# Fitting an antibody Fv to a bacterial Arf-GAP domain-containing protein

The site on this Arf-GAP domain-containing protein from Filibacter tadaridae poses a problem of mixed chemistry. Its helices and loops set hydrophobic side chains beside polar groups and exposed backbone, so a binder must cover the former without leaving the latter short of hydrogen bonds.

Target sequence: MVPISIEAFVNKHCKNNPGENPNQLRKNLKQVVKDKKNGETCHNCGQEIWAIGSAVAYQGCFSCLTGEADSSGDYEISEVCWS

Starting Fv: VH: EVQLQQSGPELVKPGASVKMSCKASGYTFTYYIMHWVKQKPGQGLEWIGYINLLFDRIKYNEKFKGKATLTSDKSSSTAYMELSSLTSEDSAVYYCARNESMDYWGQGTLVTVSA VL: DIVMTQSPATLSVTPGDRVSLSCRASQSVSNYLHWYRQKSHESPRLLIKYASKLASGIPSRFSGSGSGSDFTLSINSVEPEDVGVYYCQNSYSSPRTFGSGTKLEIK

The two are predicted to dock like this:
């Protein structure tokens, strides 16, 4: 996954989704980052959560939220984007 | 309660197009991907593609590129599929199904292509 | 494309029997394998997700096992309402693929 800061993602997402509340998204991202650090897992399958997708939907892994198994070209919040 | 309500049956001529709908209720429409699946009478299931409503990504089975077009209207919680240049091979029931695991399915839309 | 091979094609059983349905993938699909039952004139219904996890509202007589390329759906005591066609589905790669199904009948 490609690292991105919370602010960079909030700006990118809200530019493409003008009805979204950036303050609420920022709060959600901060909470999901904490949850991921604490070892919380996907509600569907128990895999590692994808913080970006979980902040805009439900607590899920990349594959459950996107339908894709390969995440190599997709963003994750830098603080929890582990190599 | 999660429901996927599909549009009614279609009787169409070869060469025409048809656009069918899948209206979602009982959950947040954009949280889950929406698949489309084909089933010819008395036959098995064939995956057409999905639309990822979070990031507006669409994935097609290569076999259906140019045949099927997937779209959505987030304000009405409705997914659409259009089939073009219809032939008798397109006569089937078409299902929508939500989520990676396809945990909920619509009732199906019967398409009959008849000369 | 990953080919999903189901066996047997048809299974005729007596109520109360324990049955096992086989699904084999042509390549590893890890645990991205789901099982569905389709009753006559109905939509498919999810039974087992991610190889072994029971779907919501599904009776505990259903279970799934396996990983990689060999998977089994088990029904520990078949009931008359279990009549239908059972499909496995690969969600590991594009395209998603279904097996050809196993038809379960009651004698």
């Amino acid at each position: 996954m490609v690292p991105i800061s919370i602010e960079a993602f909030v700006n990118k997402h809200c530019k493409n989704n003008p009805g979204e509340n950036p303050n609420q998204l920022r709060k959600n991202l901060k909470q999901v980052v904490k949850d991921k650090k604490n070892g919380e897992t996907c509600h569907n399958c128990g895999q590692e959560i994808w913080a970006i997708g979980s902040a805009v939907a439900y607590q899920g892994c990349f594959s459950c939220l996107t339908g894709e198994a390969d995440s190599s070209g997709d963003y994750e919040i830098s603080e929890v984007c582990w190599s | 309660e999660v429901q996927l309500q599909q549009s009614g049956p279609e009787l169409v001529k070869p060469g025409a197009s048809v656009k069918m709908s899948c209206k979602a209720s009982g959950y947040t429409f954009t949280y889950y991907i929406m698949h489309w699946v084909k089933q010819k009478p008395g036959q098995g299931l064939e995956w057409i593609g999905y639309i990822n409503l979070l990031f507006d990504r669409i994935k097609y089975n290569e076999k259906f590129k140019g045949k099927a077009t997937l779209t959505s209207d987030k304000s009405s919680s409705t997914a659409y599929m259009e089939l073009s240049s219809l032939t008798s091979e397109d006569s089937a029931v078409y299902y929508c199904a939500r989520n990676e695991s396809m945990d909920y399915w619509g009732q199906g839309t019967l398409v009959t292509v008849s000369a | 494309d990953i080919v999903m091979t189901q066996s047997p094609a048809t299974l005729s059983v007596t109520p109360g029997d324990r049955v096992s349905l086989s699904c084999r993938a042509s390549q590893s699909v890890s645990n991205y394998l789901h099982w569905y039952r389709q009753k006559s004139h109905e939509s498919p219904r999810l039974l087992i997700k991610y190889a072994s996890k029971l779907a919501s509202g599904i009776p505990s007589r259903f279970s799934g096992s396996g990983s990689g390329s060999d998977f089994t759906l088990s029904i520990n005591s078949v009931e008359p309402e279990d009549v239908g066609v059972y499909y496995c589905q690969n969600s590991y790669s594009s395209p998603r693929t279904f097996g050809s199904g196993t038809k379960l009948e009651i004698k």

All structures and binding effects here come from computation, and none has been measured. HC and LC mark the antibody's heavy and light chains, and residues without a prefix belong to the target. Numbering is sequential along each chain. Each trial modifies the incumbent, the best design so far, and is compared with it.

## Trial 1: HC 31 and LC 32

Changing HC Tyr31 to Thr and LC Tyr32 to Thr is predicted to destabilize the complex severely. In the incumbent, HC Tyr31 in CDR-H1 rests on Ala57, while LC Tyr32 in CDR-L1 hydrogen-bonds to Gln47 and Ser63. Threonine may be too short for either job, but the variant has no reliable pose to inspect. The starting design stays.

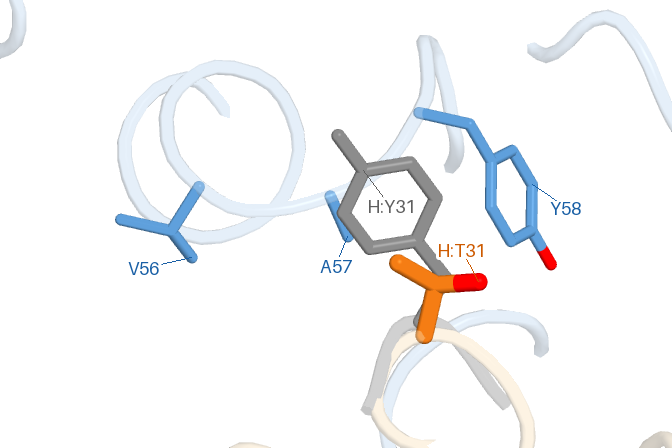
HC Tyr31 to Thr near Val56, Ala57 and Tyr58, with the old side chain gray, the new one orange and target residues blue. Dashes in these pictures mark polar contacts in a single prediction; only those that persist from model to model count as bonds in the text.

## Trial 2: HC 100

With HC Glu100 to Lys, predicted affinity holds level. This CDR-H3 residue lies against Cys64, and lysine also reaches Ser63, while LC Tyr32 and LC Tyr50 give up packing on Ser63 and Cys64, respectively. Tolerance of the reversal suggests that charge matters little here. Glutamate stays.

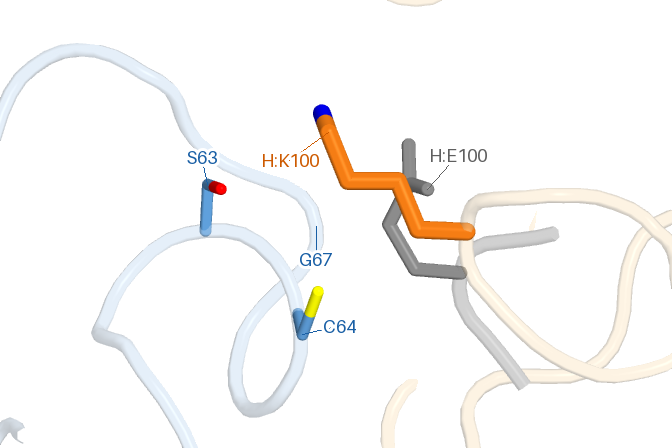
HC Glu100 to Lys beside Ser63, Cys64 and Gly67.

## Trial 3: HC 31, 32 and 52

HC Tyr31 to Leu, HC Tyr32 to Phe and HC Asn52 to Asp together make predicted affinity fall steeply. The original residues cover Ala57, cover Tyr58 and hydrogen-bond to the Thr66 backbone, respectively. Aspartate cannot donate a hydrogen bond as asparagine does, but without a dependable pose the cause remains open. All are discarded.

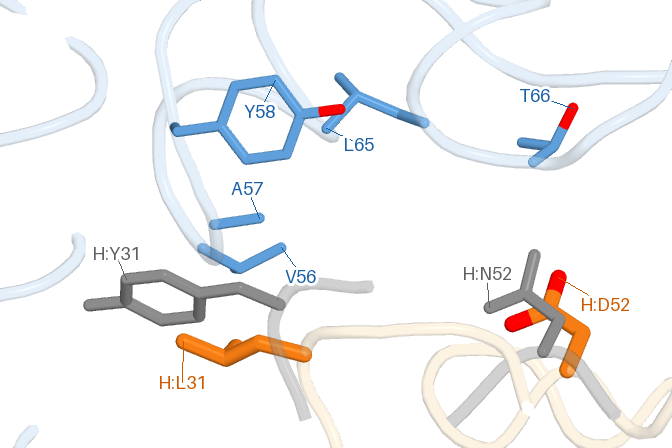
HC Tyr31 to Leu and HC Asn52 to Asp, with Val56, Ala57, Tyr58, Leu65 and Thr66.

## Trial 4: HC 54 and 57

Predicted affinity falls with HC Leu54 to Tyr and HC Arg57 to Asn, both in CDR-H2. Leucine sits on Val56, Ala57 and Leu65; tyrosine trades the Leu65 contact for a hydrogen bond to the Val56 backbone. Asparagine gives up arginine's salt bridge to Asp74, and HC Asn52 releases the Thr66 backbone. Either substitution could be responsible, and neither is kept.

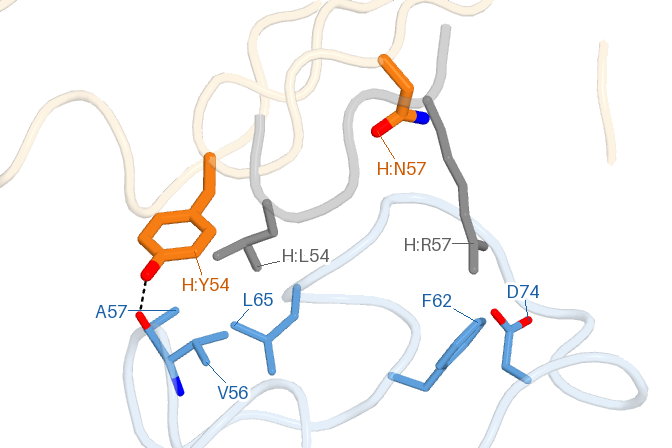
HC Leu54 to Tyr and HC Arg57 to Asn, with Val56, Ala57, Phe62, Leu65 and Asp74.

## Trial 5: HC 31

On its own, HC Tyr31 to Val is predicted to destabilize the complex. Valine still touches Ala57, and the light chain even gains contacts with Asn44 and Ala69, so the contacts do not explain the result. Perhaps a flat ring covers this spot better than a small branched group. Tyrosine stays.

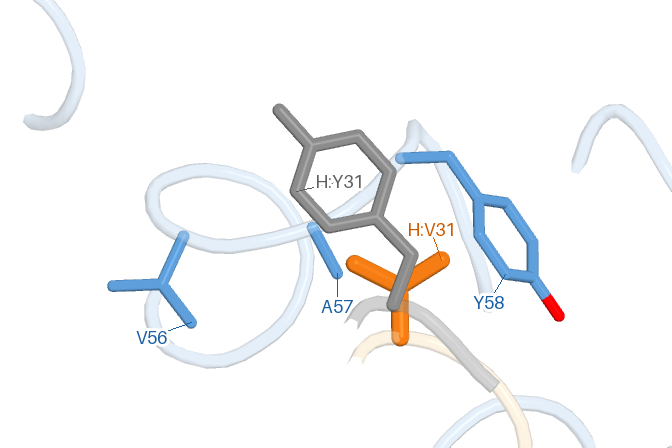
HC Tyr31 to Val near Val56, Ala57 and Tyr58.

## Trial 6: HC 31 and 100

Pairing HC Tyr31 to Phe with HC Glu100 to Lys leaves predicted affinity essentially unchanged. Phenylalanine covers Ala57 and extends to Tyr58, and lysine again meets Ser63 and Cys64, although hydrogen bonds to Thr66 and Gln47 lapse elsewhere. Since lysine alone is neutral, the HC Tyr31 hydroxyl appears dispensable. The incumbent stands.

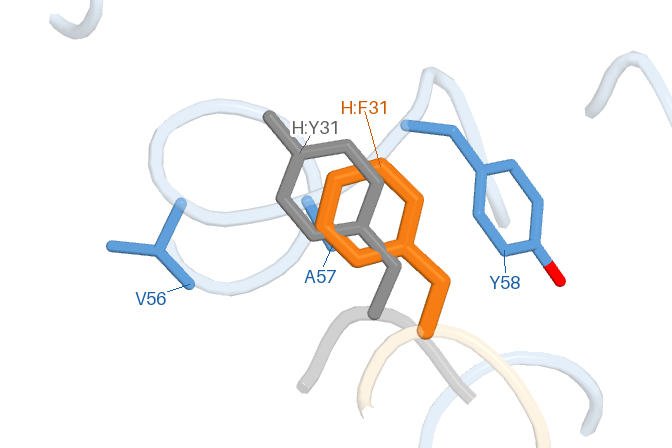
HC Tyr31 to Phe near Val56, Ala57 and Tyr58.

## Trial 7: HC 100 and 101

HC Glu100 to Thr with HC Ser101 to Pro is predicted to stabilize the complex. Where glutamate lay on Cys64, threonine lies on Gly67 and hydrogen-bonds through its backbone to Asn44. Proline only grazes Asn44, but it may stiffen CDR-H3 in a useful shape. Nearby, HC Phe55 gains Val56 and LC Tyr32 gains Ala69 while losing its bond to Gln47. The pair shares the credit and enters the incumbent.

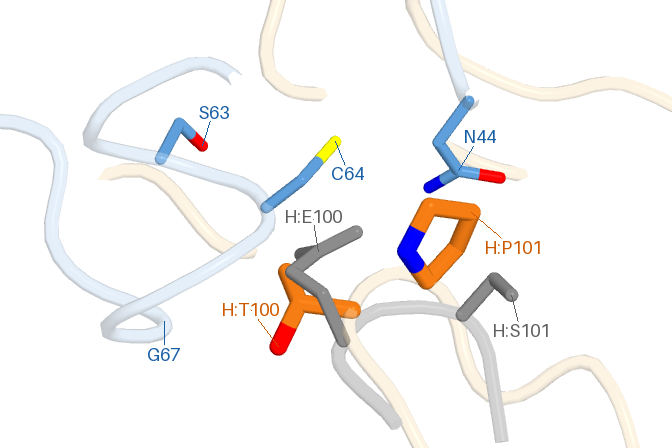
HC Glu100 to Thr and HC Ser101 to Pro, with Asn44, Ser63, Cys64 and Gly67.

## Trial 8: HC 31 and LC 96

For HC Tyr31 to Phe plus LC Arg96 to Ile, predicted affinity falls. In this incumbent, the CDR-L3 arginine bonds to the Gly67 backbone and forms a salt bridge with Glu68; isoleucine can do neither. Phenylalanine keeps Ala57 but loses tyrosine's contact with Tyr58. Its tolerance in trial 6 makes the missing arginine the likelier cause. Both substitutions are dropped.

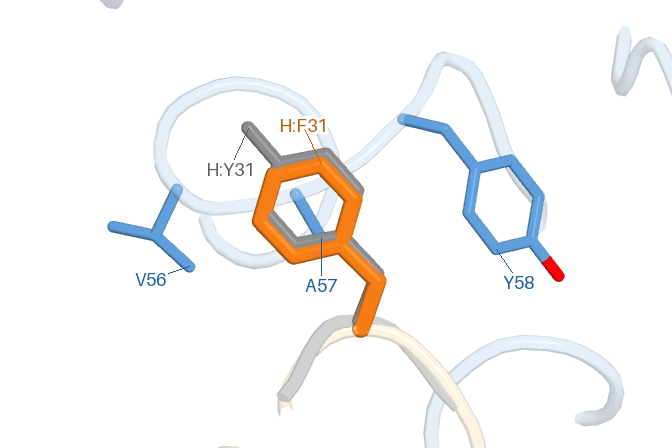
HC Tyr31 to Phe beside Val56, Ala57 and Tyr58.

## Trial 9: HC 32, HC 100 and LC 91

Combining HC Tyr32 to Trp, HC Thr100 to Asn and LC Ser91 to Tyr is predicted to destabilize the complex greatly. No trustworthy pose emerges. Larger rings might crowd Tyr58, where HC Tyr32 sits, or Gly67 and Ala69, which LC Ser91 brushes. The effect of replacing threonine beside Asn44 and Gly67 cannot be separated out. The incumbent stays.

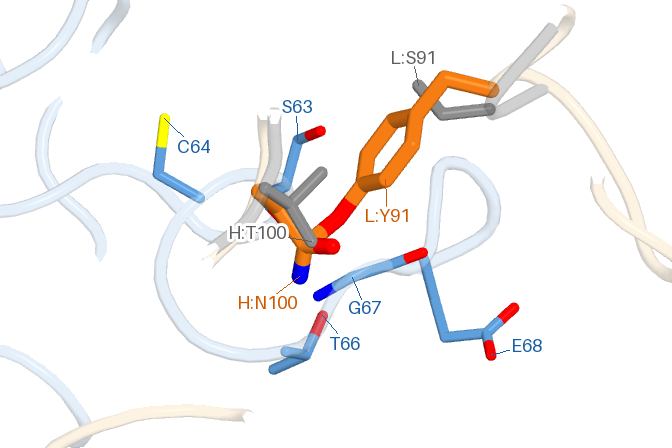
HC Thr100 to Asn and LC Ser91 to Tyr, laid onto the earlier design's pose, with Ser63, Cys64, Thr66, Gly67 and Glu68.

## Trial 10: HC 31 and LC 96

Predicted affinity falls sharply with HC Tyr31 to Lys and LC Arg96 to Leu. The pair removes the ring over Ala57 and Tyr58 along with a positive partner for Glu68. These losses plausibly compound, though the pose is too uncertain to confirm it. Neither substitution is retained.

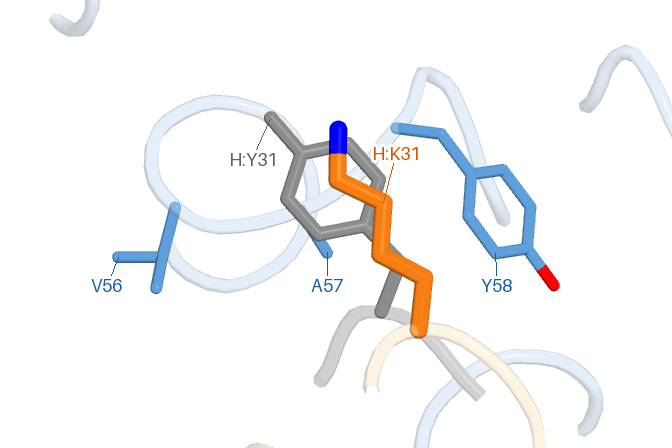
HC Tyr31 to Lys near Val56, Ala57 and Tyr58.

## Trial 11: LC 50

LC Tyr50 to Phe makes no appreciable difference to predicted affinity. The CDR-L2 tyrosine lies across Cys45, Ser63 and Cys64 and hydrogen-bonds to Ser63. Phenylalanine keeps only Cys45, and the HC Lys59 salt bridge to Glu68 also lapses. The contacts leave this tolerance unexplained, and tyrosine stays.

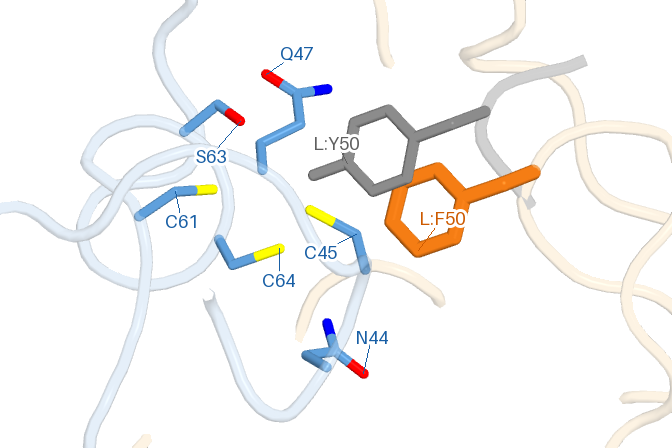
LC Tyr50 to Phe among Asn44, Cys45, Gln47, Cys61, Ser63 and Cys64.

## Trial 12: HC 50

HC Tyr50 to Phe is predicted to destabilize the complex. This CDR-H2 tyrosine hydrogen-bonds to the Thr66 backbone and Glu68, whereas phenylalanine merely skims that stretch. Neighbouring contacts with Leu65 and Val56 go too. Only a hydroxyl has been removed, so it probably helps seat the loop. Tyrosine is kept.

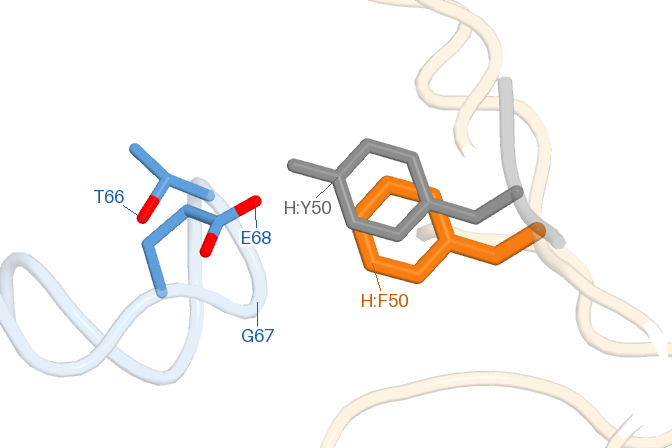
HC Tyr50 to Phe beside Thr66, Gly67 and Glu68.

## Trial 13: HC 55 and LC 32

With HC Phe55 to Met and LC Tyr32 to Gln, predicted affinity falls. Methionine keeps phenylalanine's contact with Trp50 but swaps Val56 for Thr66. Glutamine only brushes Gln47 and Ser63, where tyrosine rested on Ser63 and Ala69. Flexible chains may cover these surfaces less well than rings, though the substitutions are not separated. Both are dropped.

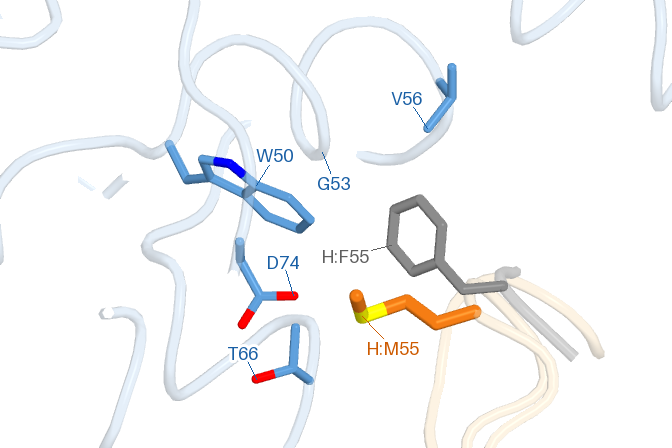
HC Phe55 to Met with Trp50, Gly53, Val56, Thr66 and Asp74.

## Trial 14: HC 100 and 101

HC Thr100 to Ile together with HC Pro101 to Ser is predicted to destabilize the complex. Isoleucine lies on Ser63 and Cys64 rather than Gly67, and the backbone bond to Asn44 disappears. Serine makes no lasting contact, and LC Lys49 loses its bond to the Asn44 backbone. The loop seems to sit differently, through either substitution or both. The incumbent holds.

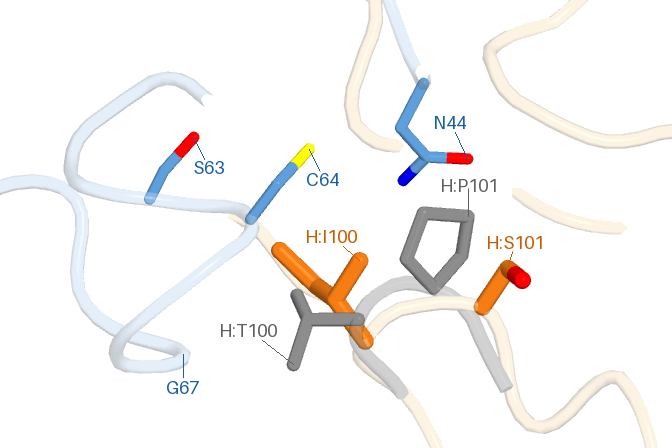
HC Thr100 to Ile and HC Pro101 to Ser, with Asn44, Ser63, Cys64 and Gly67.

## Trial 15: HC 54

Predicted affinity rises with HC Leu54 to Phe. In this incumbent leucine covers Val56 and Ala57, and phenylalanine also reaches Leu65. HC Phe55 gains His13 and HC Asn99 bonds to Tyr58, while HC Asn52 releases the Leu65 backbone. A nonpolar ring appears to fill this hydrophobic patch better. Tyrosine misses Leu65 in trial 4, perhaps steered by its hydroxyl, but that trial also removes a salt bridge. Phenylalanine joins the incumbent.

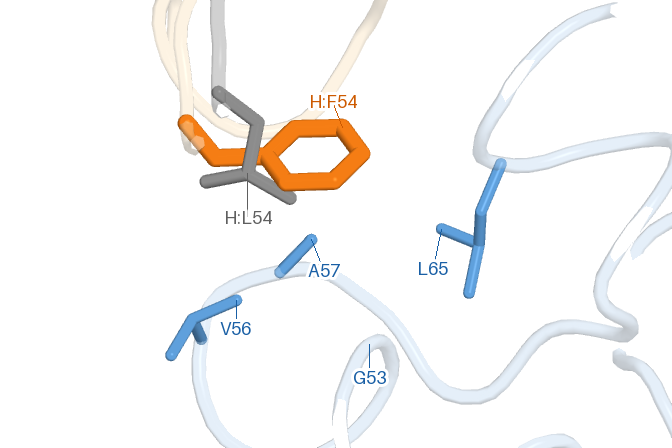
HC Leu54 to Phe with Gly53, Val56, Ala57 and Leu65.

## Trial 16: HC 31, 56 and 100

HC Tyr31 to His, HC Asp56 to Pro and HC Thr100 to Asn are together predicted to stabilize the complex. Asparagine preserves threonine's contacts with Asn44, Cys64 and Gly67 and adds hydrogen bonds to the side chain and backbone of Ser63. Histidine keeps a ring on Ala57 but leaves Tyr58. Proline gives up aspartate's faint touch on Asn17 and may reshape CDR-H2, where HC Phe55 now reaches Phe9.

The Ser63 bonds are a plausible source of the gain, but no substitution is isolated, and HC Asn100 also appears in the poor variant of trial 9. All are carried forward.

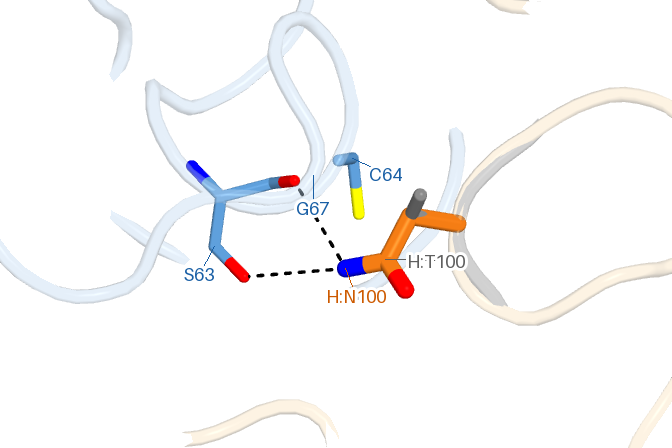
HC Thr100 to Asn beside Ser63, Cys64 and Gly67.

## The resulting design

The trial 16 variant is the best overall, with a confidently modelled interface and predicted affinity far above the start. It carries HC His31, Phe54, Pro56, Asn100 and Pro101, with the light chain unchanged.

Final Fv: VH: EVQLQQSGPELVKPGASVKMSCKASGYTFTHYIMHWVKQKPGQGLEWIGYINLFFPRIKYNEKFKGKATLTSDKSSSTAYMELSSLTSEDSAVYYCARNNPMDYWGQGTLVTVSA VL: DIVMTQSPATLSVTPGDRVSLSCRASQSVSNYLHWYRQKSHESPRLLIKYASKLASGIPSRFSGSGSGSDFTLSINSVEPEDVGVYYCQNSYSSPRTFGSGTKLEIK

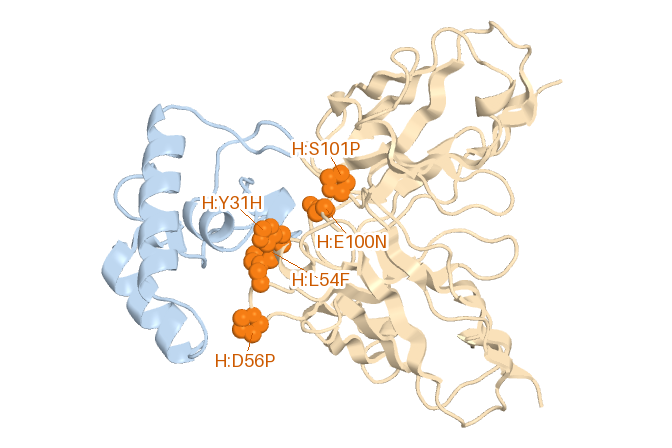
The whole final complex, with the target pale blue, the binder pale orange and side chains that differ from the start as orange spheres.

## What this target wants

The predictions favor rings over the hydrophobic helical surface: HC Phe54 on Val56, Ala57 and Leu65, and HC Phe55 on Phe9, His13, Trp50, Ile52 and Val56. At HC 31, tyrosine, phenylalanine and histidine all appear in designs that hold or improve, while every variant lacking a ring there fares worse.

Along Thr66 to Glu68, they favor hydrogen-bond donors and positive charge, notably the HC Tyr50 hydroxyl and probably LC Arg96. Near Asn44 and Ser63, they favor a compact polar residue at HC 100 followed by proline, a combination whose parts are never tested singly. LC Tyr32, Lys49, Tyr50 and Lys53 complete this side of the interface, though the LC Tyr50 hydroxyl appears optional.

The predictions argue against valine at HC 31 and phenylalanine at HC 50. On the less certain evidence of combined substitutions, they also discourage aliphatic residues at LC 96, removing the rings at HC 55 and LC 32, and adding bulk at HC 32 and LC 91.